Designing a nanobody against a PIN domain-containing protein

The target, a PIN domain-containing protein: MKVVLDTNIFISGWLWDGRPDQILKLGEIGEINVCASEELLTELAITLSQKKFKLKLQSWGFEVHNLMDGIRNSVEIYSIPKRYFPELRDPNDGIILATAIASQADYIITGDRDLLTLENYENIPILTAIDFLNIYFPGI

The starting nanobody, numbered sequentially along its chain: QVQLQESGGGLVQAGGSLRLSCAASGNGFSINNAGWYRQAPGKEREFVAAIASFGSTEYADSVKGRFTISRDNAKNTVYLQMNSLKPEDTAVYYCASAFSGYWGQGTQVTVSS

The predicted pose of the binder on its target:
């Protein structure tokens, strides 16, 4: 099962215990195949480098670059074409859709309301972490 | 109720090795982002090592090259392999989940000269 994670799923999974953290565990143990692109990973690294997140990481001994290295060794990275998504208010959300199309992902996991409002894109369902886990991993 | 249970502490001579374990249980909790901390008598609790989801690790400078943190996801357990132990490593060692505030009760490590 191939999934694309919004950058906020990674951040929430590292910084808070909860449903996003359970998604990251499934990716690490290979129960789901996490798919990314260089553009998505660049956005993630920029976001983690914001002062509020960087300080939380550093208070527990973590550095942004080391977290990013762990992801790169664990996810499947796809090349994405430059695409225009007129459905989206934020063009950065286009990186998630383009990554999902290029990887032929089975699901997109996000908390972003603009993406969730689409419900699916090109037959790729868009779900919250909670809904994805309740449907496919209900024993968790 | 989430519980973290440390084990593997004890008395060891300088230059020796110990392996600490931290088993997580309760409420379906998975220990993915975790750390080891230590507190010697009369001192502040200090960071020792941490492991994050997707396997990234960090170490305090005082333990680099001697200690190794690892995780067994199937056993929901985090380990600290401590080699080349020194008397200054004597402390109570605590396992913690990163950022969530769960802590174990601690396990004593005593390194004699």

All structures and outcomes here are computed predictions, not measurements.

1. The binder takes leucine in place of Asn33, which hydrogen-bonds to the target's Gly13 backbone, and tyrosine in place of Phe99, which lies among target residues including Trp14, Leu57 and Trp60. The predicted effect on affinity is detrimental. Leu33 meets target Trp60 and Phe62, while Tyr99 moves to target Trp16 and Asp17. Either the lost bond or the vacated hydrophobic patch could be responsible.

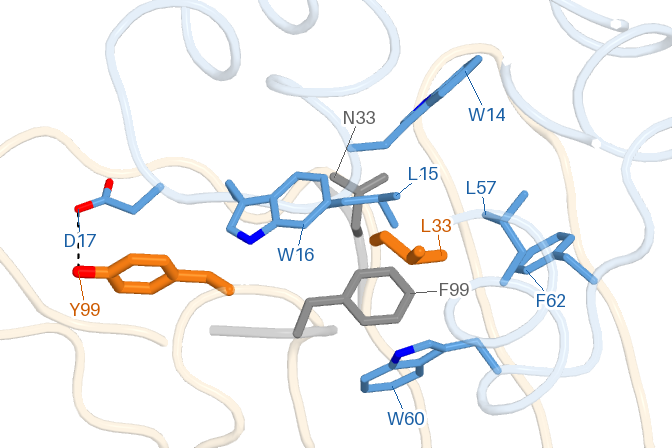
Tyrosine at 99 and leucine at 33 (orange, old side chains gray), with target Trp14, Trp16, Asp17, Trp60 and Phe62 (blue). Throughout, dashed lines are the polar contacts of just the one model drawn; a bond that most other predictions lack is treated as absent in the text.

2. This round puts tryptophan in place of Ala52, which touches target Phe62. Modelled in the complex, the variant seems a weaker binder. Trp52 also reaches target Leu57, Trp60 and Leu67, but binder Ser53 and Phe54 lose contacts, suggesting that the large ring displaces its own loop.

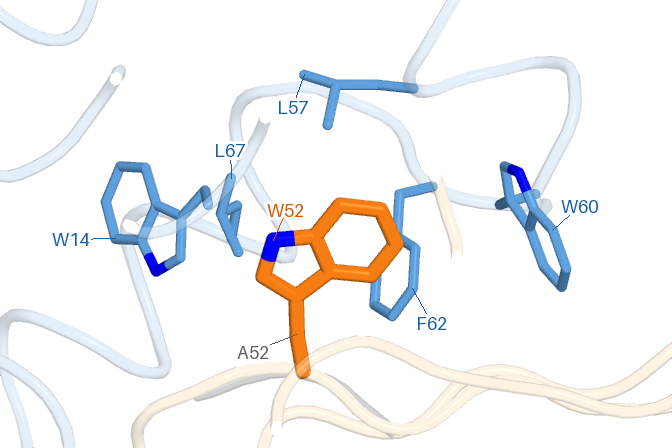
Tryptophan at 52, with target Leu57, Trp60, Phe62 and Leu67.

3. Next comes phenylalanine in place of Ala98, which rests against target Trp60. One would expect binding about as tight as that of the incumbent, still the starting design. Phe98 adds target Phe62 while binder Phe99 loses target Leu57, perhaps an even trade.

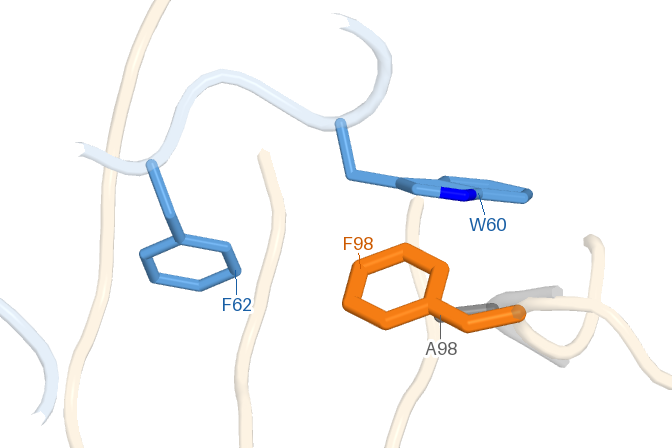
Phenylalanine at 98, with target Trp60 and Phe62.

4. Tryptophan goes in place of Phe54, nestled among target residues including Phe10, Leu24 and Ile71, and isoleucine in place of Ser100, which hydrogen-bonds to target Asp17. Predicted affinity falls. The pose shifts, Trp54 moves toward target Trp14 and Phe62, and Ile100 touches Asp17 without the bond. Tryptophan may be too large for the original pocket, though neither mutation is tested alone.

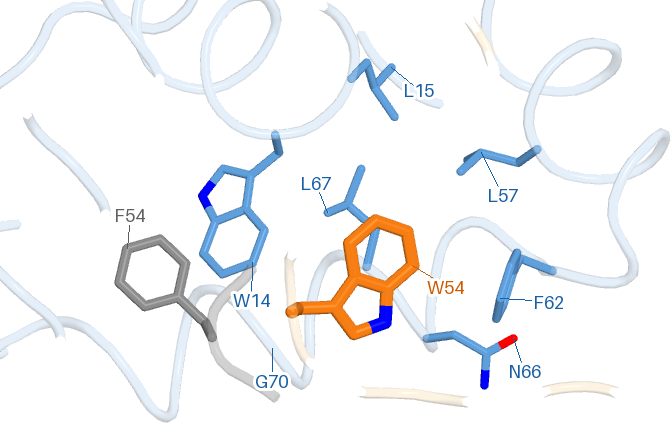
Tryptophan at 54, with target Trp14, Phe62, Asn66 and Leu67.

5. The binder takes histidine in place of Ser53, which contacts target Trp14 and Leu24, and glutamine in place of Glu58, which contacts target Gly61, Phe62 and Asn66. The modelled variant appears to bind more strongly and becomes the incumbent. His53 hydrogen-bonds to target Asp21 and Glu28 and lies against Trp14, Leu24 and Lys25, while Gln58 loses the Asn66 bond. A polar ring plausibly suits this mixed acidic and hydrophobic site.

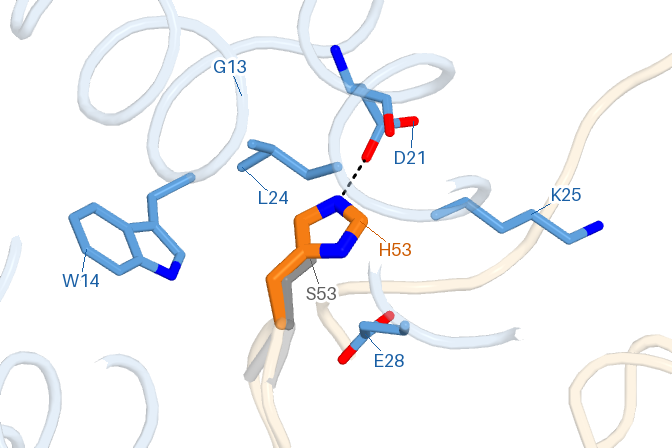
Histidine at 53, with target Trp14, Asp21, Leu24, Lys25 and Glu28.

6. Here tryptophan stands in place of Asn32, which hydrogen-bonds to target Asp21, and valine in place of Ala98, beside target Trp60. One would expect far weaker binding than the incumbent's. No reliable pose emerges, so contacts cannot explain why. Since position 98 tolerates phenylalanine, suspicion leans toward Trp32.

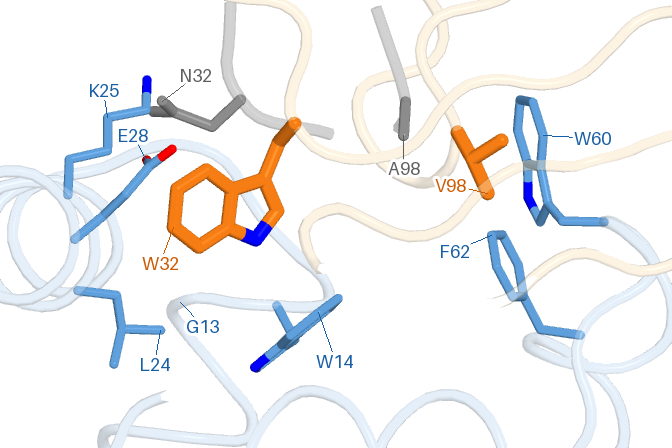
Tryptophan at 32 and valine at 98, with target Trp14, Lys25 and Trp60.

7. This round puts tyrosine in place of Asn33, which bonds to the target backbone at Gly13 and Trp14, and alanine in place of Ser100, which bonds to target Asp17. The computed effect on affinity is severely detrimental. The binder cannot be placed with confidence, leaving only a guess: a large ring cannot reproduce asparagine's close backbone bonds.

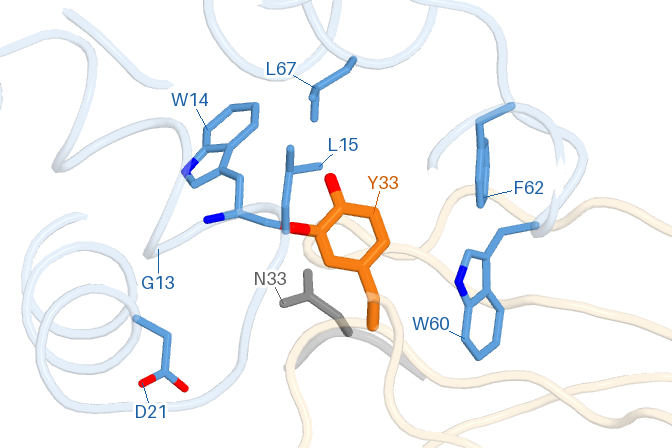
Tyrosine at 33, with target Gly13, Trp14, Trp60 and Phe62.

8. Glutamate returns in place of Gln58, which touches target Gly61 and Phe62, with glycine in place of Ser100, the partner of target Asp17. In the model, binding seems no different, and the incumbent stays. Glu58 keeps the same packing, and Gly100 makes no lasting contact. The serine's bond thus looks dispensable, and His53 the likelier source of round 5's gain.

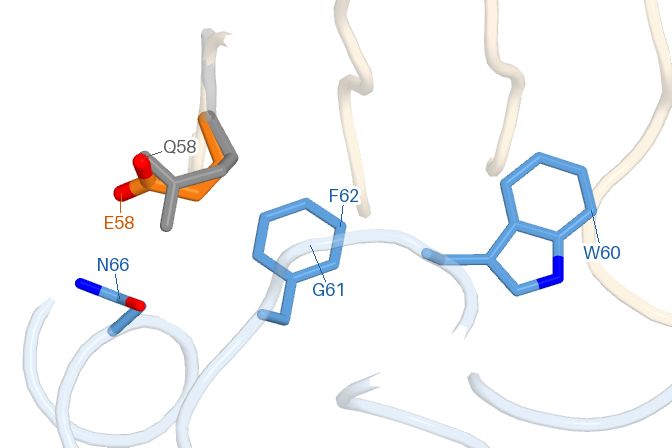
Glutamate at 58, with target Gly61, Phe62 and Asn66.

9. The binder takes lysine in place of Gly101, which has no stable contact with the target. One would expect tighter binding, and this variant becomes the incumbent. Lys101 forms a salt bridge with target Asp17, which gives up its bond to binder Ser100, and binder Tyr37 gains a hydrogen bond to target Trp60. A complementary charge probably serves the aspartate better than a hydroxyl does.

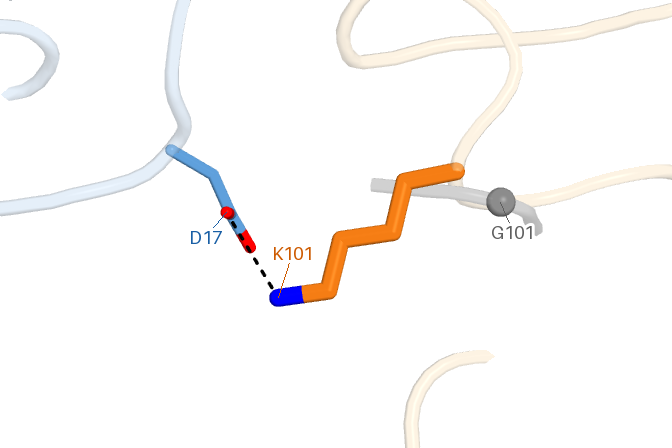
Lysine at 101, with target Asp17.

10. Glycine goes in place of Ala34, which grazes target Trp60, and leucine in place of Phe54, which sits by target Phe10, Leu24 and Ile71. Predicted affinity drops sharply. Leu54 keeps target Glu28, Ile71 and Ser74 but misses Phe10 and Leu24, and Gly34 makes no lasting contact. Leucine may underfill the pocket, and glycine may loosen the binder's backbone.

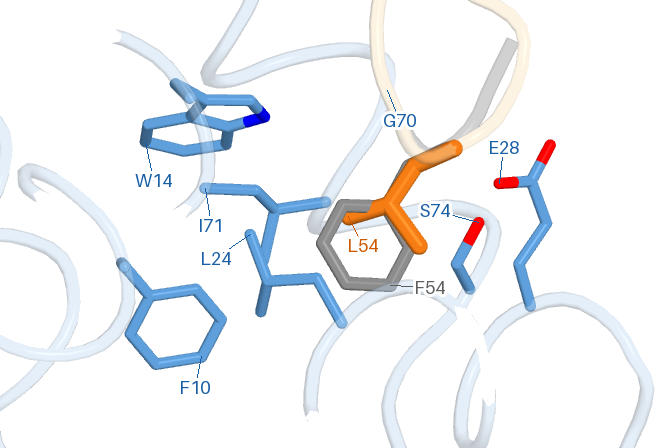
Leucine at 54, with target Phe10, Leu24, Glu28 and Ile71.

11. Next come histidine in place of Ser30, which hydrogen-bonds to target Lys25, and valine in place of Ala34, at the edge of target Trp60. The modelled variant seems a weaker binder. His30 only brushes target Lys25 and Ile140, Val34 adds no packing, and binder Ser100 loses a bond to Trp60. The missing hydrogen bonds are a plausible cause.

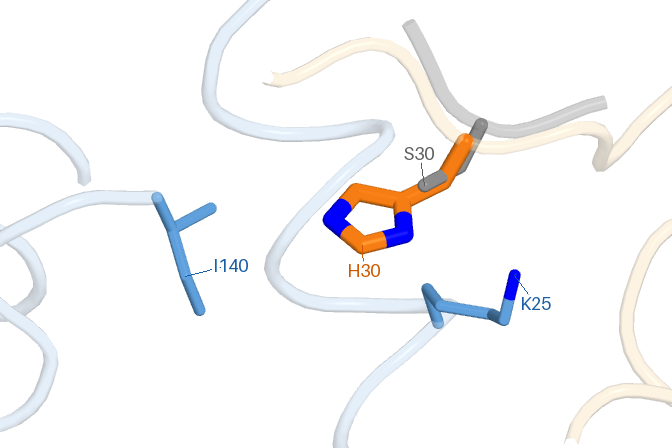
Histidine at 30, with target Lys25 and Ile140.

12. This round puts phenylalanine in place of Asn33, bonded to the backbone of target Gly13 and Trp14, and arginine in place of Ala34, which skims target Trp60. One would expect much weaker binding than the incumbent's. The pose is too uncertain to yield contacts, but phenylalanine's side chain cannot make those bonds, and arginine may crowd the site.

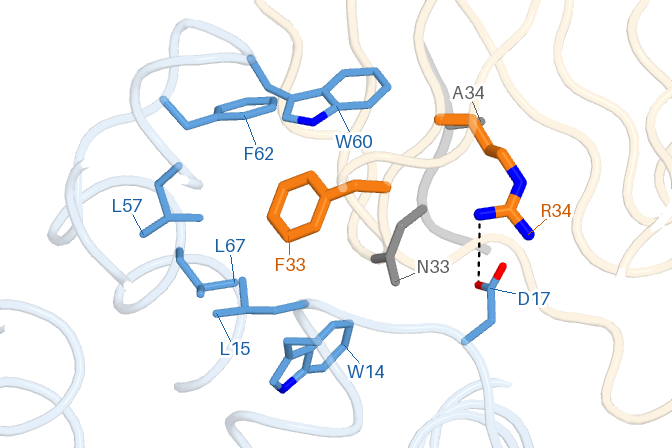
Phenylalanine at 33 and arginine at 34, with target Trp14, Asp17, Trp60 and Phe62.

13. Isoleucine goes in place of both Ala52, which touches target Phe62, and Ser56, which touches target Leu67 and bonds to the Asn66 backbone. The predicted effect on affinity is beneficial, and both mutations are kept. Ile52 meets target Trp14, Trp60, Phe62 and Leu67, while Ile56 meets target Phe62, Leu67 and Gly70. Covering this hydrophobic patch apparently outweighs losing the serine's bond and some of binder Phe54's packing.

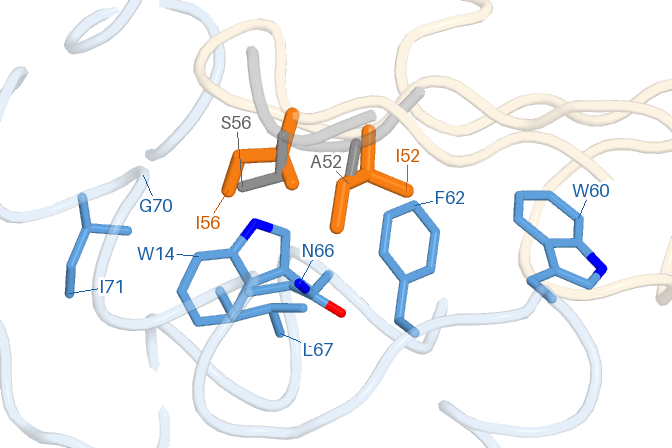
Isoleucines at 52 and 56, with target Trp14, Trp60, Phe62, Leu67 and Gly70.

14. The binder takes glutamate in place of Gln58, now hydrogen-bonded to target Asn66 and the Gly61 backbone, and serine in place of Ala98, which grazes target Leu15, Asp17 and Trp60. Modelled binding seems unchanged, so the incumbent stays. Glu58 loses the Gly61 bond but keeps the one to Asn66, and Ser98 remains peripheral, which may be why little changes.

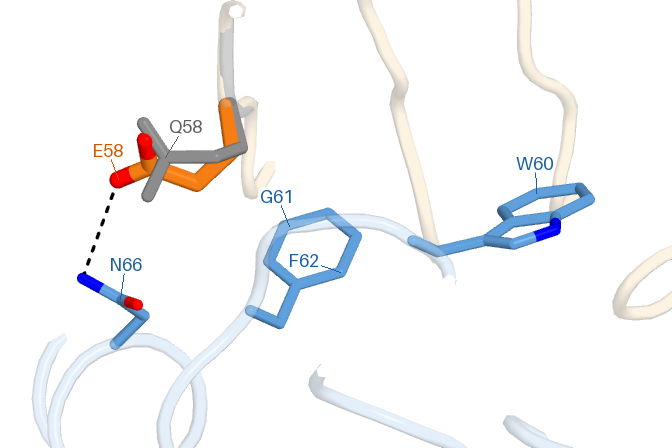
Glutamate at 58, with target Trp60, Gly61, Phe62 and Asn66.

15. Aspartate goes in place of both Gly35, which lightly touches target Trp60, and Gln58, which engages target Gly61, Phe62 and Asn66. One would expect far weaker binding than the incumbent's. Asp35 hydrogen-bonds to Trp60, but binder Tyr37 loses its hold on target Ser59 and Trp60, and the shorter Asp58 loses glutamine's bonds. Burying a charge beside the tryptophan may add to the cost.

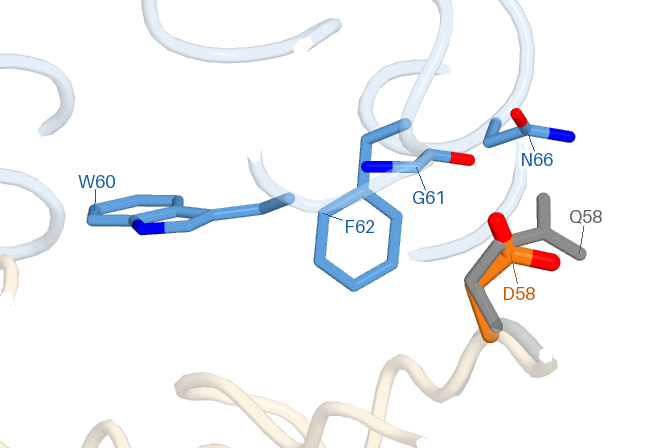
Aspartate at 58, with target Trp60, Gly61, Phe62 and Asn66.

The best design comes from round 13. It carries Ile52, His53, Ile56, Gln58 and Lys101, has a confidently modelled interface, and is predicted to bind far better than the start.

Its sequence: QVQLQESGGGLVQAGGSLRLSCAASGNGFSINNAGWYRQAPGKEREFVAAIIHFGITQYADSVKGRFTISRDNAKNTVYLQMNSLKPEDTAVYYCASAFSKYWGQGTQVTVSS

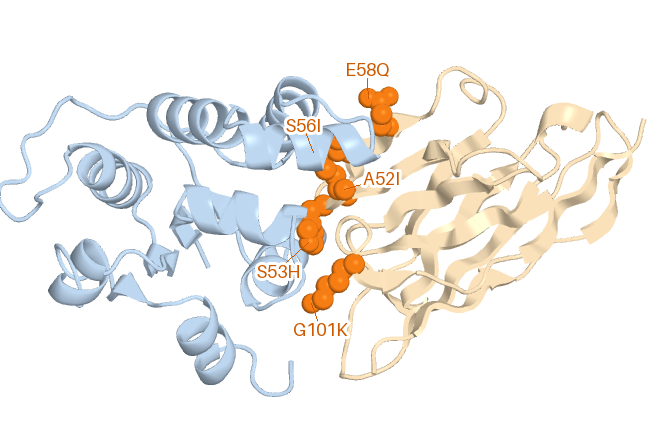
The final complex, with the target pale blue, the binder pale orange and the side chains that differ from the start as orange spheres.

Against this target, the predictions favor a binder that covers the hydrophobic patch of Trp14, Trp60, Phe62 and Leu67 and offers partners to the nearby acids. In CDR2, that means medium-sized aliphatic side chains at 52 and 56, tested as a pair, histidine at 53 for target Asp21 and Glu28, and phenylalanine at 54 beside target Leu24 and Ile71. In CDR3, it means phenylalanine at 99 on the patch and lysine at 101 for target Asp17. The predictions also favor keeping the binder's small polar Ser30, Asn32 and Asn33, and its Tyr37 against target Trp60. Binder position 58 accepts glutamine or glutamate, and 98 is fairly permissive.

They disfavor tryptophan at 52. With less certainty, because these mutations come in pairs, they also disfavor bulky residues at 30, 32 and 33, replacing Ala34, tryptophan or leucine at 54, tyrosine at 99, and aspartate at 35 or 58.